A phenylalanine with acidic side chains all around it marks this site on the sporulation related domain-containing protein from Psychroflexus. The binder is a nanobody (VHH), and both chains are numbered sequentially, without an antibody scheme. Every structure and outcome here is a model prediction, and experiments might show otherwise.

Target sequence: MKFKLLTIVLIGFNFCFSQHKIEGEKLKLTEDLLNLKAELVKSYQLKSTYRIQLFSGSLDAAQVTENNYMDSELDYKGFIHYEAPNYKFWVGNFKTRLEADRAYLEIREFFPNALVFRPGR

Starting nanobody: EVQLVESGGGLVQTGGSLRLSCTASGSISDFAYMGWYRQVPGTQYELVAGIFSTGRTKYEDSVKGRFTISRDNAKNTLYLQMNSLKPEDTGMYYCAGRAGGAVNKSWGQGTQVTVSS

Computed backbone of the complex, before any changes:
């Protein structure tokens, strides 16, 4: 387990461990920068997977979409995600575009306005 | 409104086989999903097997390897081949389908399957 770093949002168990390791300032800074890079790559990898958006709008309408999705018998895991000012209903977590496109072909039969995307874009 | 009519149920001994059919009054190619459900008296409905318009199938764990769902768009019929039947497979079997634009499934009236010891 790599224990390191500060960032604009540098919070977690790793943060607590860095408070106890005071080394020379130059070596500490280098370690902190490496740890920041590792956390940014991890965050980027989570954002670089493909998902399918079925809805964006009010919370009530997103919940209606979720219920409709549950009746479809589709197996992709779905959830409501808030990105101000909208509530979105997302399904799937695909490592490749090909996997997402296969799922999209099934999903579009139920949700013609479904959109394949990568979060953070 | 599409009507679904099941057939092929009956009484069979343990280890036997049955083939259920579900014929639609309209085209089954309009269904994004079709499936077989069963209910044992006093229980909730459970999915037995489903098939999507892409051809992908899903099965309840207790029937995997014994049951096969298929559909024939030309004959407008959904099938459930049930092999190696067990007494716990006894129940009322329903065909259901969901068109792409619908918010609910269409259901058949059911066919009884009884598996004797």

On the target, that phenylalanine is Phe110, in a helix with Leu105, Glu106 and Glu109. Nearby, Asn68, Asp71 and Ser72 lead into a loop bearing Glu73, Leu74 and Asp75. The starting binder covers Phe110 with Ala32, Tyr33, Phe52 and Arg98, while its Arg56, Lys58, Arg98 and Lys105 form salt bridges with the acids. All replacements are in the binder, and each variant is built on, and compared with, the best design so far.

The first variant, S53G in CDR2 with V103P in CDR3, is predicted to improve binding. Ser53 only grazes the target's Glu109, and glycine has no lasting contact. Proline, like valine, just brushes the target's Asn68 and Asp71. These contacts do not explain the gain, though backbone shape may matter. Both replacements are carried forward.

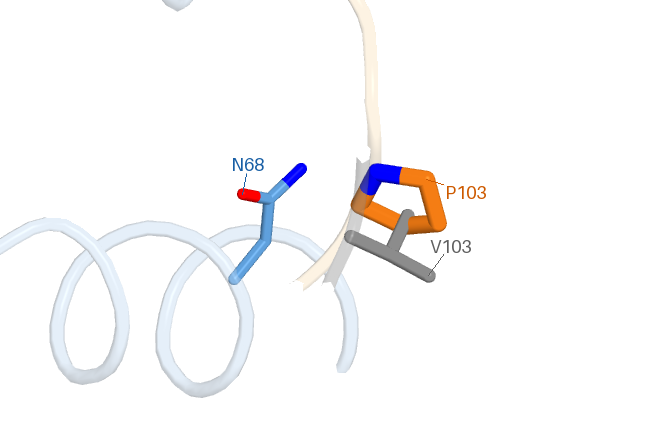
V103P near the target's Asn68, with the old side chain in gray, the new one in orange and target residues in blue. Only one of the repeated predictions is pictured each time, with dashes for its possible hydrogen bonds; the discussion ignores those that don't recur across predictions.

Y33R, in CDR1, is predicted to impair binding severely. Tyr33 lies against the target's Glu73 and Phe110, whereas with arginine the complex cannot be modelled reliably. A positive charge might seem to suit Glu73, but this position probably needs a ring's broad packing surface.

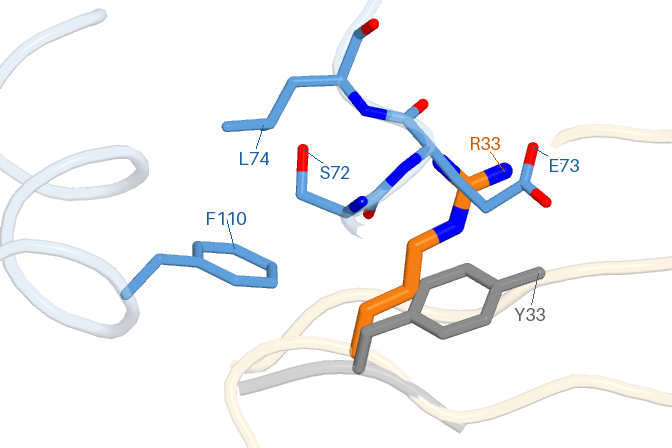
Y33R overlaid on the earlier pose, with the target's Ser72, Glu73, Leu74 and Phe110.

Combining A32S, F52G and G100I is also predicted to impair binding greatly, and no dependable pose emerges. Ala32 rests on the target's Glu109 and Phe110, and Gly100 skims Glu109. Phe52, in CDR2, covers the target's Glu73, Leu74 and Phe110, so losing its whole side chain is a plausible cause, though not an isolated one.

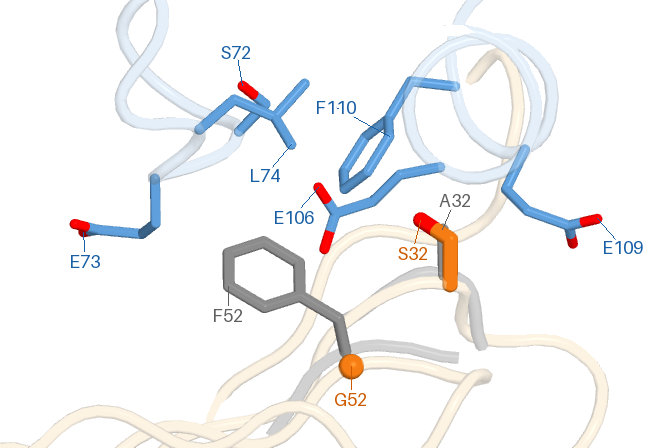
F52G and A32S overlaid on the earlier pose, near the target's Glu73, Leu74, Glu109 and Phe110.

With Y33P and G101K, the prediction is again sharply impaired binding. The binder's placement becomes uncertain. Proline cannot supply the tyrosine's ring, and lysine adds bulk in CDR3 where glycine lightly meets the target's Glu109 and Phe110. Either could contribute.

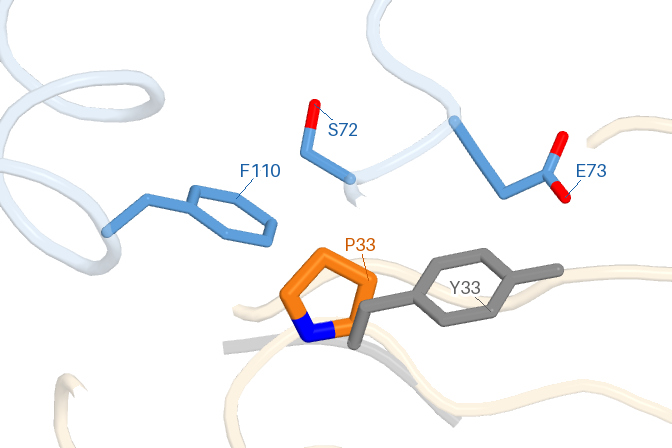
Y33P overlaid on the earlier pose, beside the target's Ser72, Glu73 and Phe110.

F52I with A102S is predicted to impair binding badly, leaving no trustworthy pose. Ala102 hardly reaches the target's Asn68, so suspicion falls on position 52. Isoleucine is hydrophobic, but its branched shape may be a poor substitute for a flat ring over the target's Leu74 and Phe110.

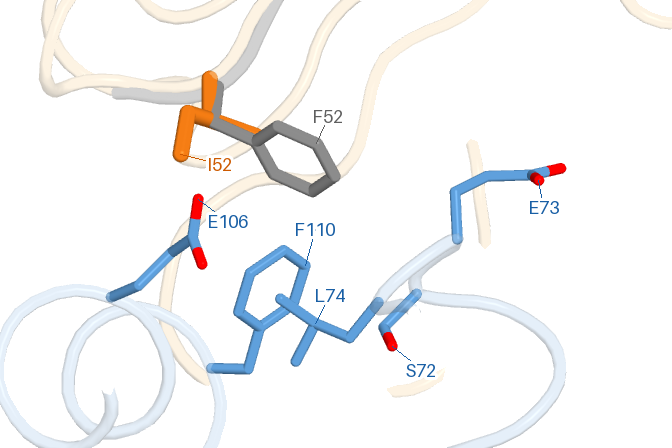
F52I overlaid on the earlier pose, among the target's Glu73, Leu74, Glu106 and Phe110.

T54L, in CDR2, is predicted to leave binding essentially unchanged. Threonine sits against the target's Glu106, and leucine keeps that contact while reaching Leu105. The position appears to have room for a larger nonpolar group without gaining much from it, and threonine stays.

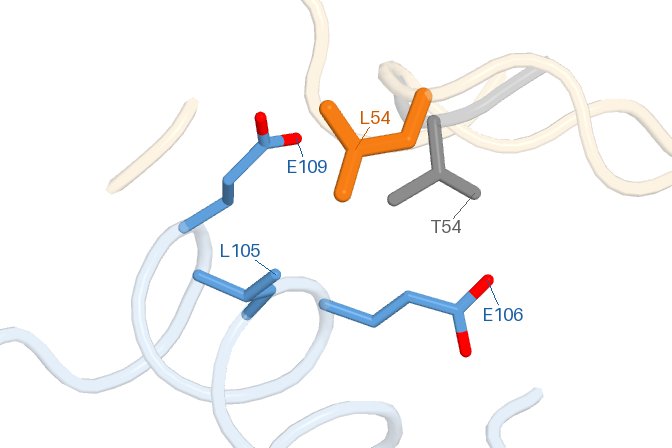
T54L beside the target's Leu105, Glu106 and Glu109.

Together, Y33K, R56K and P103H are predicted to impair binding heavily. No reliable complex is obtained. Lys56 keeps the charge with which arginine bridges the target's Asp75 and Glu106, though not its forked tip, and position 103 is peripheral. Lys33 recalls the arginine tried there, but the effects cannot be separated.

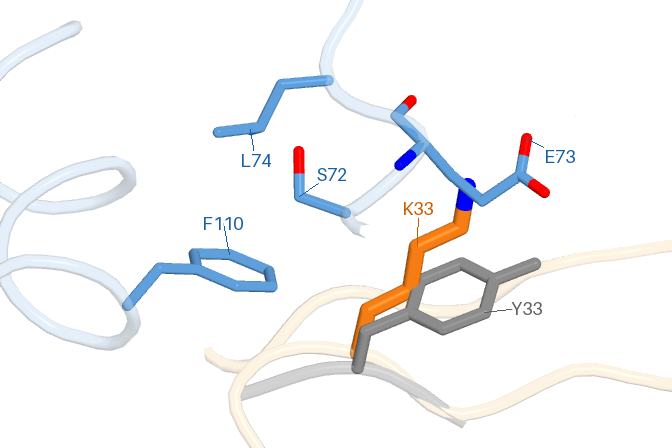
Y33K overlaid on the earlier pose, with the target's Ser72, Glu73, Leu74 and Phe110.

G100K, in CDR3, is predicted to improve binding. Where glycine scarcely meets the target's Glu109, lysine lies along it and forms a salt bridge. The binder's Gly101 also gains a backbone-to-backbone hydrogen bond with Glu109, although its Arg98 loses a hydrogen bond to the target's Asn68. Pairing a previously unmatched acid is the likely benefit, and Lys100 joins the best design so far.

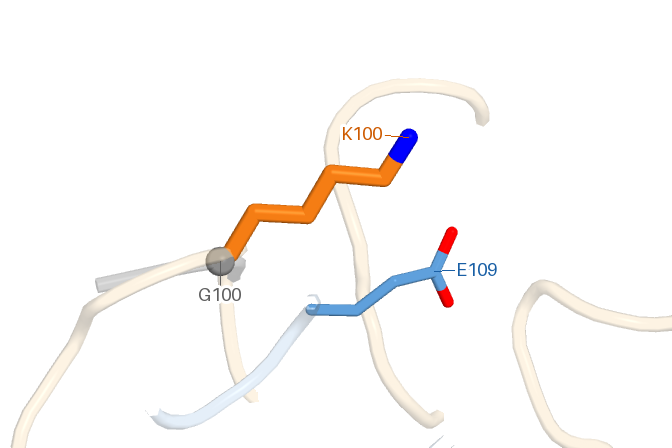
G100K next to the target's Glu109.

The variant with Y33D, T54I and G101F is predicted to impair binding drastically. Its pose is uncertain, and each replacement has a possible cost. Aspartate exchanges a ring for a negative charge near the target's Glu73, isoleucine lacks threonine's hydroxyl for bonding to Glu106, and phenylalanine may crowd the backbone contact with Glu109.

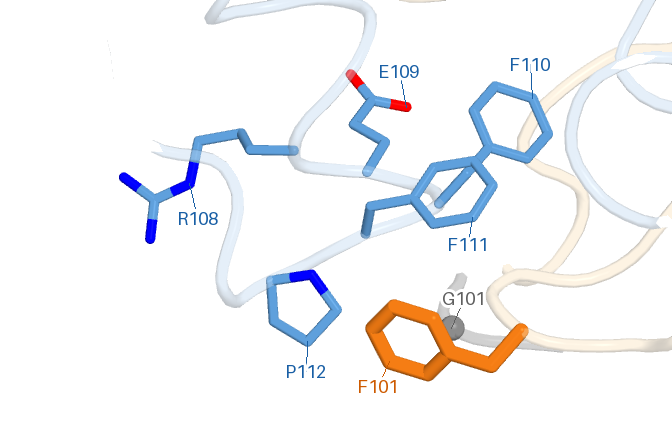
G101F by the target's Glu109, Phe110 and Pro112.

A large impairment of binding is likewise predicted for F52Y with R98Y. Here the contacts can be followed. Tyr52 keeps the phenylalanine's packing, adds the target's Glu106 and hydrogen bonds to the Glu73 backbone. Tyr98, in CDR3, still touches the target's Ser72 and Phe110, but lacks arginine's salt bridge with Asp71 and hydrogen bond to the Asn68 backbone. Those losses may outweigh the added contacts, although a hydroxyl at 52 could carry its own cost.

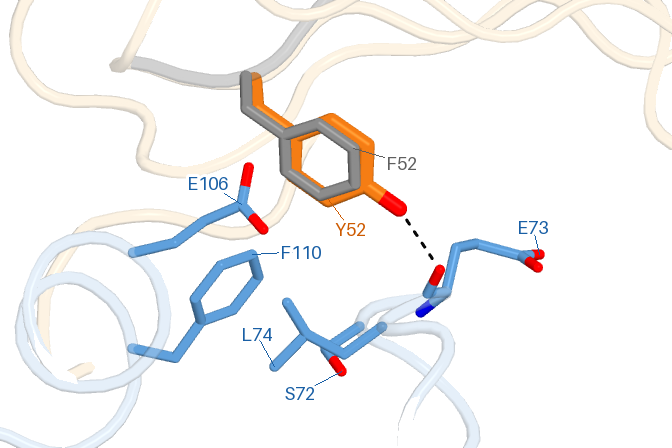
F52Y among the target's Glu73, Leu74, Glu106 and Phe110.

Y33H, R56Y and R98S together are predicted to impair binding profoundly, with no credible pose. The binder gives up two arginines that pair with the target's Asp71, Asp75 and Glu106, and offers Phe110 a smaller, more polar ring. Histidine itself cannot be judged amid so much change.

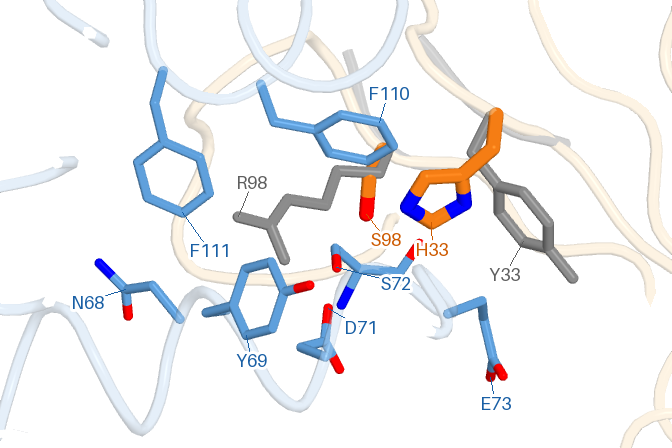
Y33H and R98S overlaid on the earlier pose, near the target's Asn68, Asp71, Glu73 and Phe110.

For A32N with K100D, binding is predicted to be greatly impaired. The pose is again unresolved. Aspartate would face the target's Glu109 with a like charge in place of a salt bridge, and asparagine brings a larger polar group toward Phe110. Both are plausible liabilities.

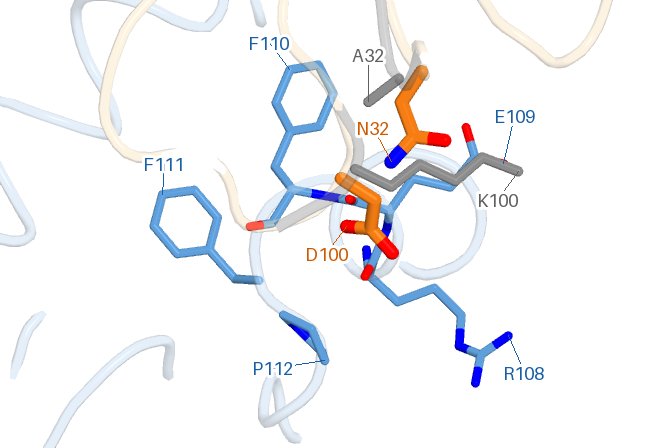
A32N and K100D overlaid on the earlier pose, beside the target's Glu109 and Phe110.

F52L, T54Y and G101R are jointly predicted to impair binding by a wide margin. The binder adopts a different pose. Leu52 keeps the target's Phe110 but trades Glu73 and Leu74 for Ser72, and Tyr54 meets Asp71 and Glu73 instead of Glu106. Arg101 finds no steady partner, so the backbone bond to Glu109 disappears. The original fit seems unable to accommodate this combination.

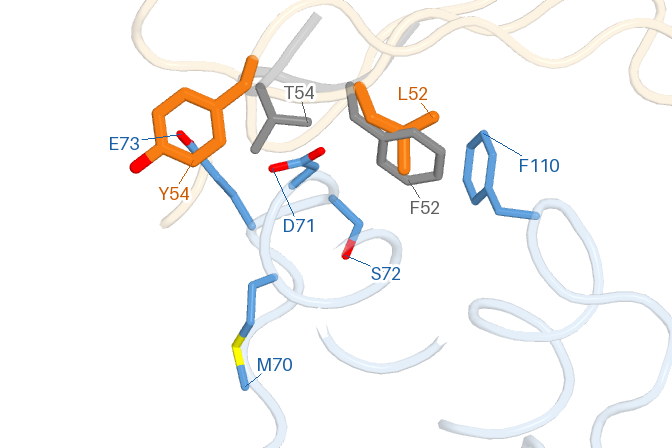
F52L and T54Y, with the old binder overlaid on the new pose, near the target's Asp71, Ser72, Glu73 and Phe110.

Y33W with G101P is predicted to make little difference to binding. Tryptophan preserves the packing on the target's Glu73 and Phe110, consistent with a preference for a ring. Proline, which has no backbone NH, loses the bond to the target's Glu109 but rests on Phe110 and Pro112. The binder's Arg98 regains its hydrogen bond to Asn68, while salt bridges to the target's Asp71 and Asp75 are lost. Gains and losses may cancel, and neither replacement is kept.

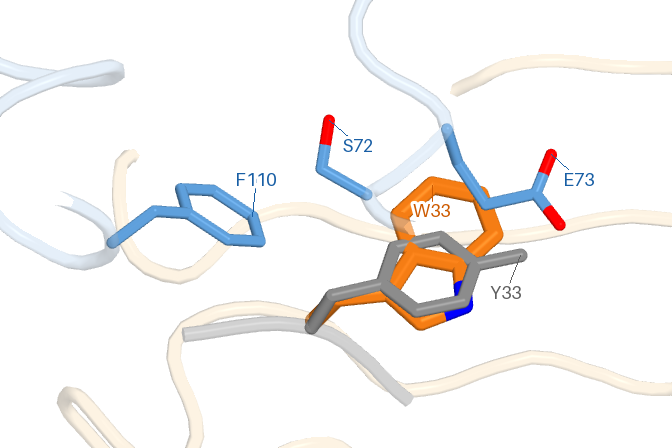
Y33W against the target's Ser72, Glu73 and Phe110.

The combination of Y33F, T54L and N104R is predicted to improve binding. Phe33 packs on the target's Glu73 and Phe110 as tyrosine does, suggesting the hydroxyl is dispensable. Leu54 exchanges threonine's contacts with the target's Glu106 for packing on Leu105, and the binder's framework Leu47 now meets Glu73. Arg104, like asparagine, only skirts the target's Asp71, though its charge may suit the acidic surroundings. T54L alone was neutral in an earlier background, and no single replacement can be credited. All three are carried forward.

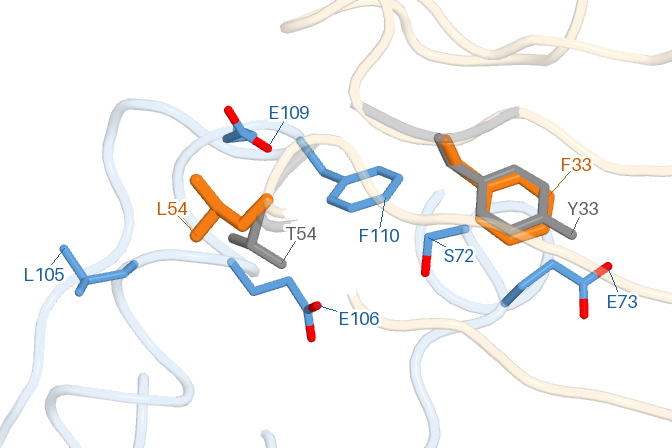
Y33F and T54L near the target's Glu73, Leu105, Glu106 and Phe110.

A32L with R56S is predicted to impair binding. Leu32 retains alanine's contacts with the target's Glu109 and Phe110, but Ser56 loses both salt bridges, to Asp75 and Glu106. The binder's Phe33 also slips off the target's Phe110, and its Phe52 off Glu106. Lost charge pairing and crowding by leucine could both contribute.

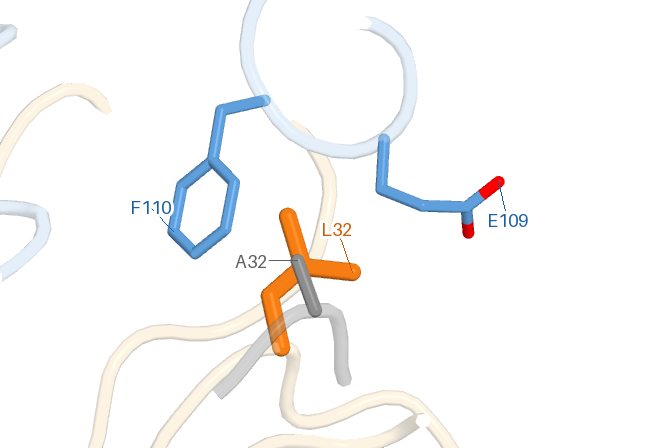
A32L beside the target's Glu109 and Phe110.

The best design overall therefore carries Y33F, S53G, T54L, G100K, V103P and N104R. It is predicted to bind far better than the start, and its interface is modelled with confidence.

Final nanobody: EVQLVESGGGLVQTGGSLRLSCTASGSISDFAFMGWYRQVPGTQYELVAGIFGLGRTKYEDSVKGRFTISRDNAKNTLYLQMNSLKPEDTGMYYCAGRAKGAPRKSWGQGTQVTVSS

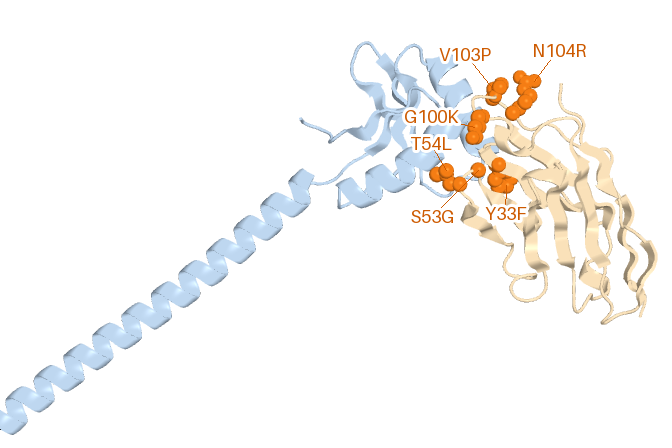
The final complex, with the target in pale blue, the binder in pale orange and side chains that differ from the start as orange spheres.

The predictions favor a binder that covers the target's Phe110 with rings and meets the surrounding acids with positive charges. At binder position 33 they favor phenylalanine or tyrosine, with tryptophan apparently tolerated, and at 52 phenylalanine. Around these rings, Arg56 pairs with the target's Asp75 and Glu106, Lys58 with Asp75, Arg98 with Asp71, Lys100 with Glu109, and Lys105 with Asp71 and Glu73. Alanine at 32 and glycine at 101 fit close to the target's helix, while 54 accepts threonine or leucine.

The predictions argue against trading the ring at 33 for a charged side chain. They also disfavor removing the ring at 52, giving up Arg56 or Arg98, or placing an acid opposite the target's Glu109, though these cautions rest on variants with several replacements at once.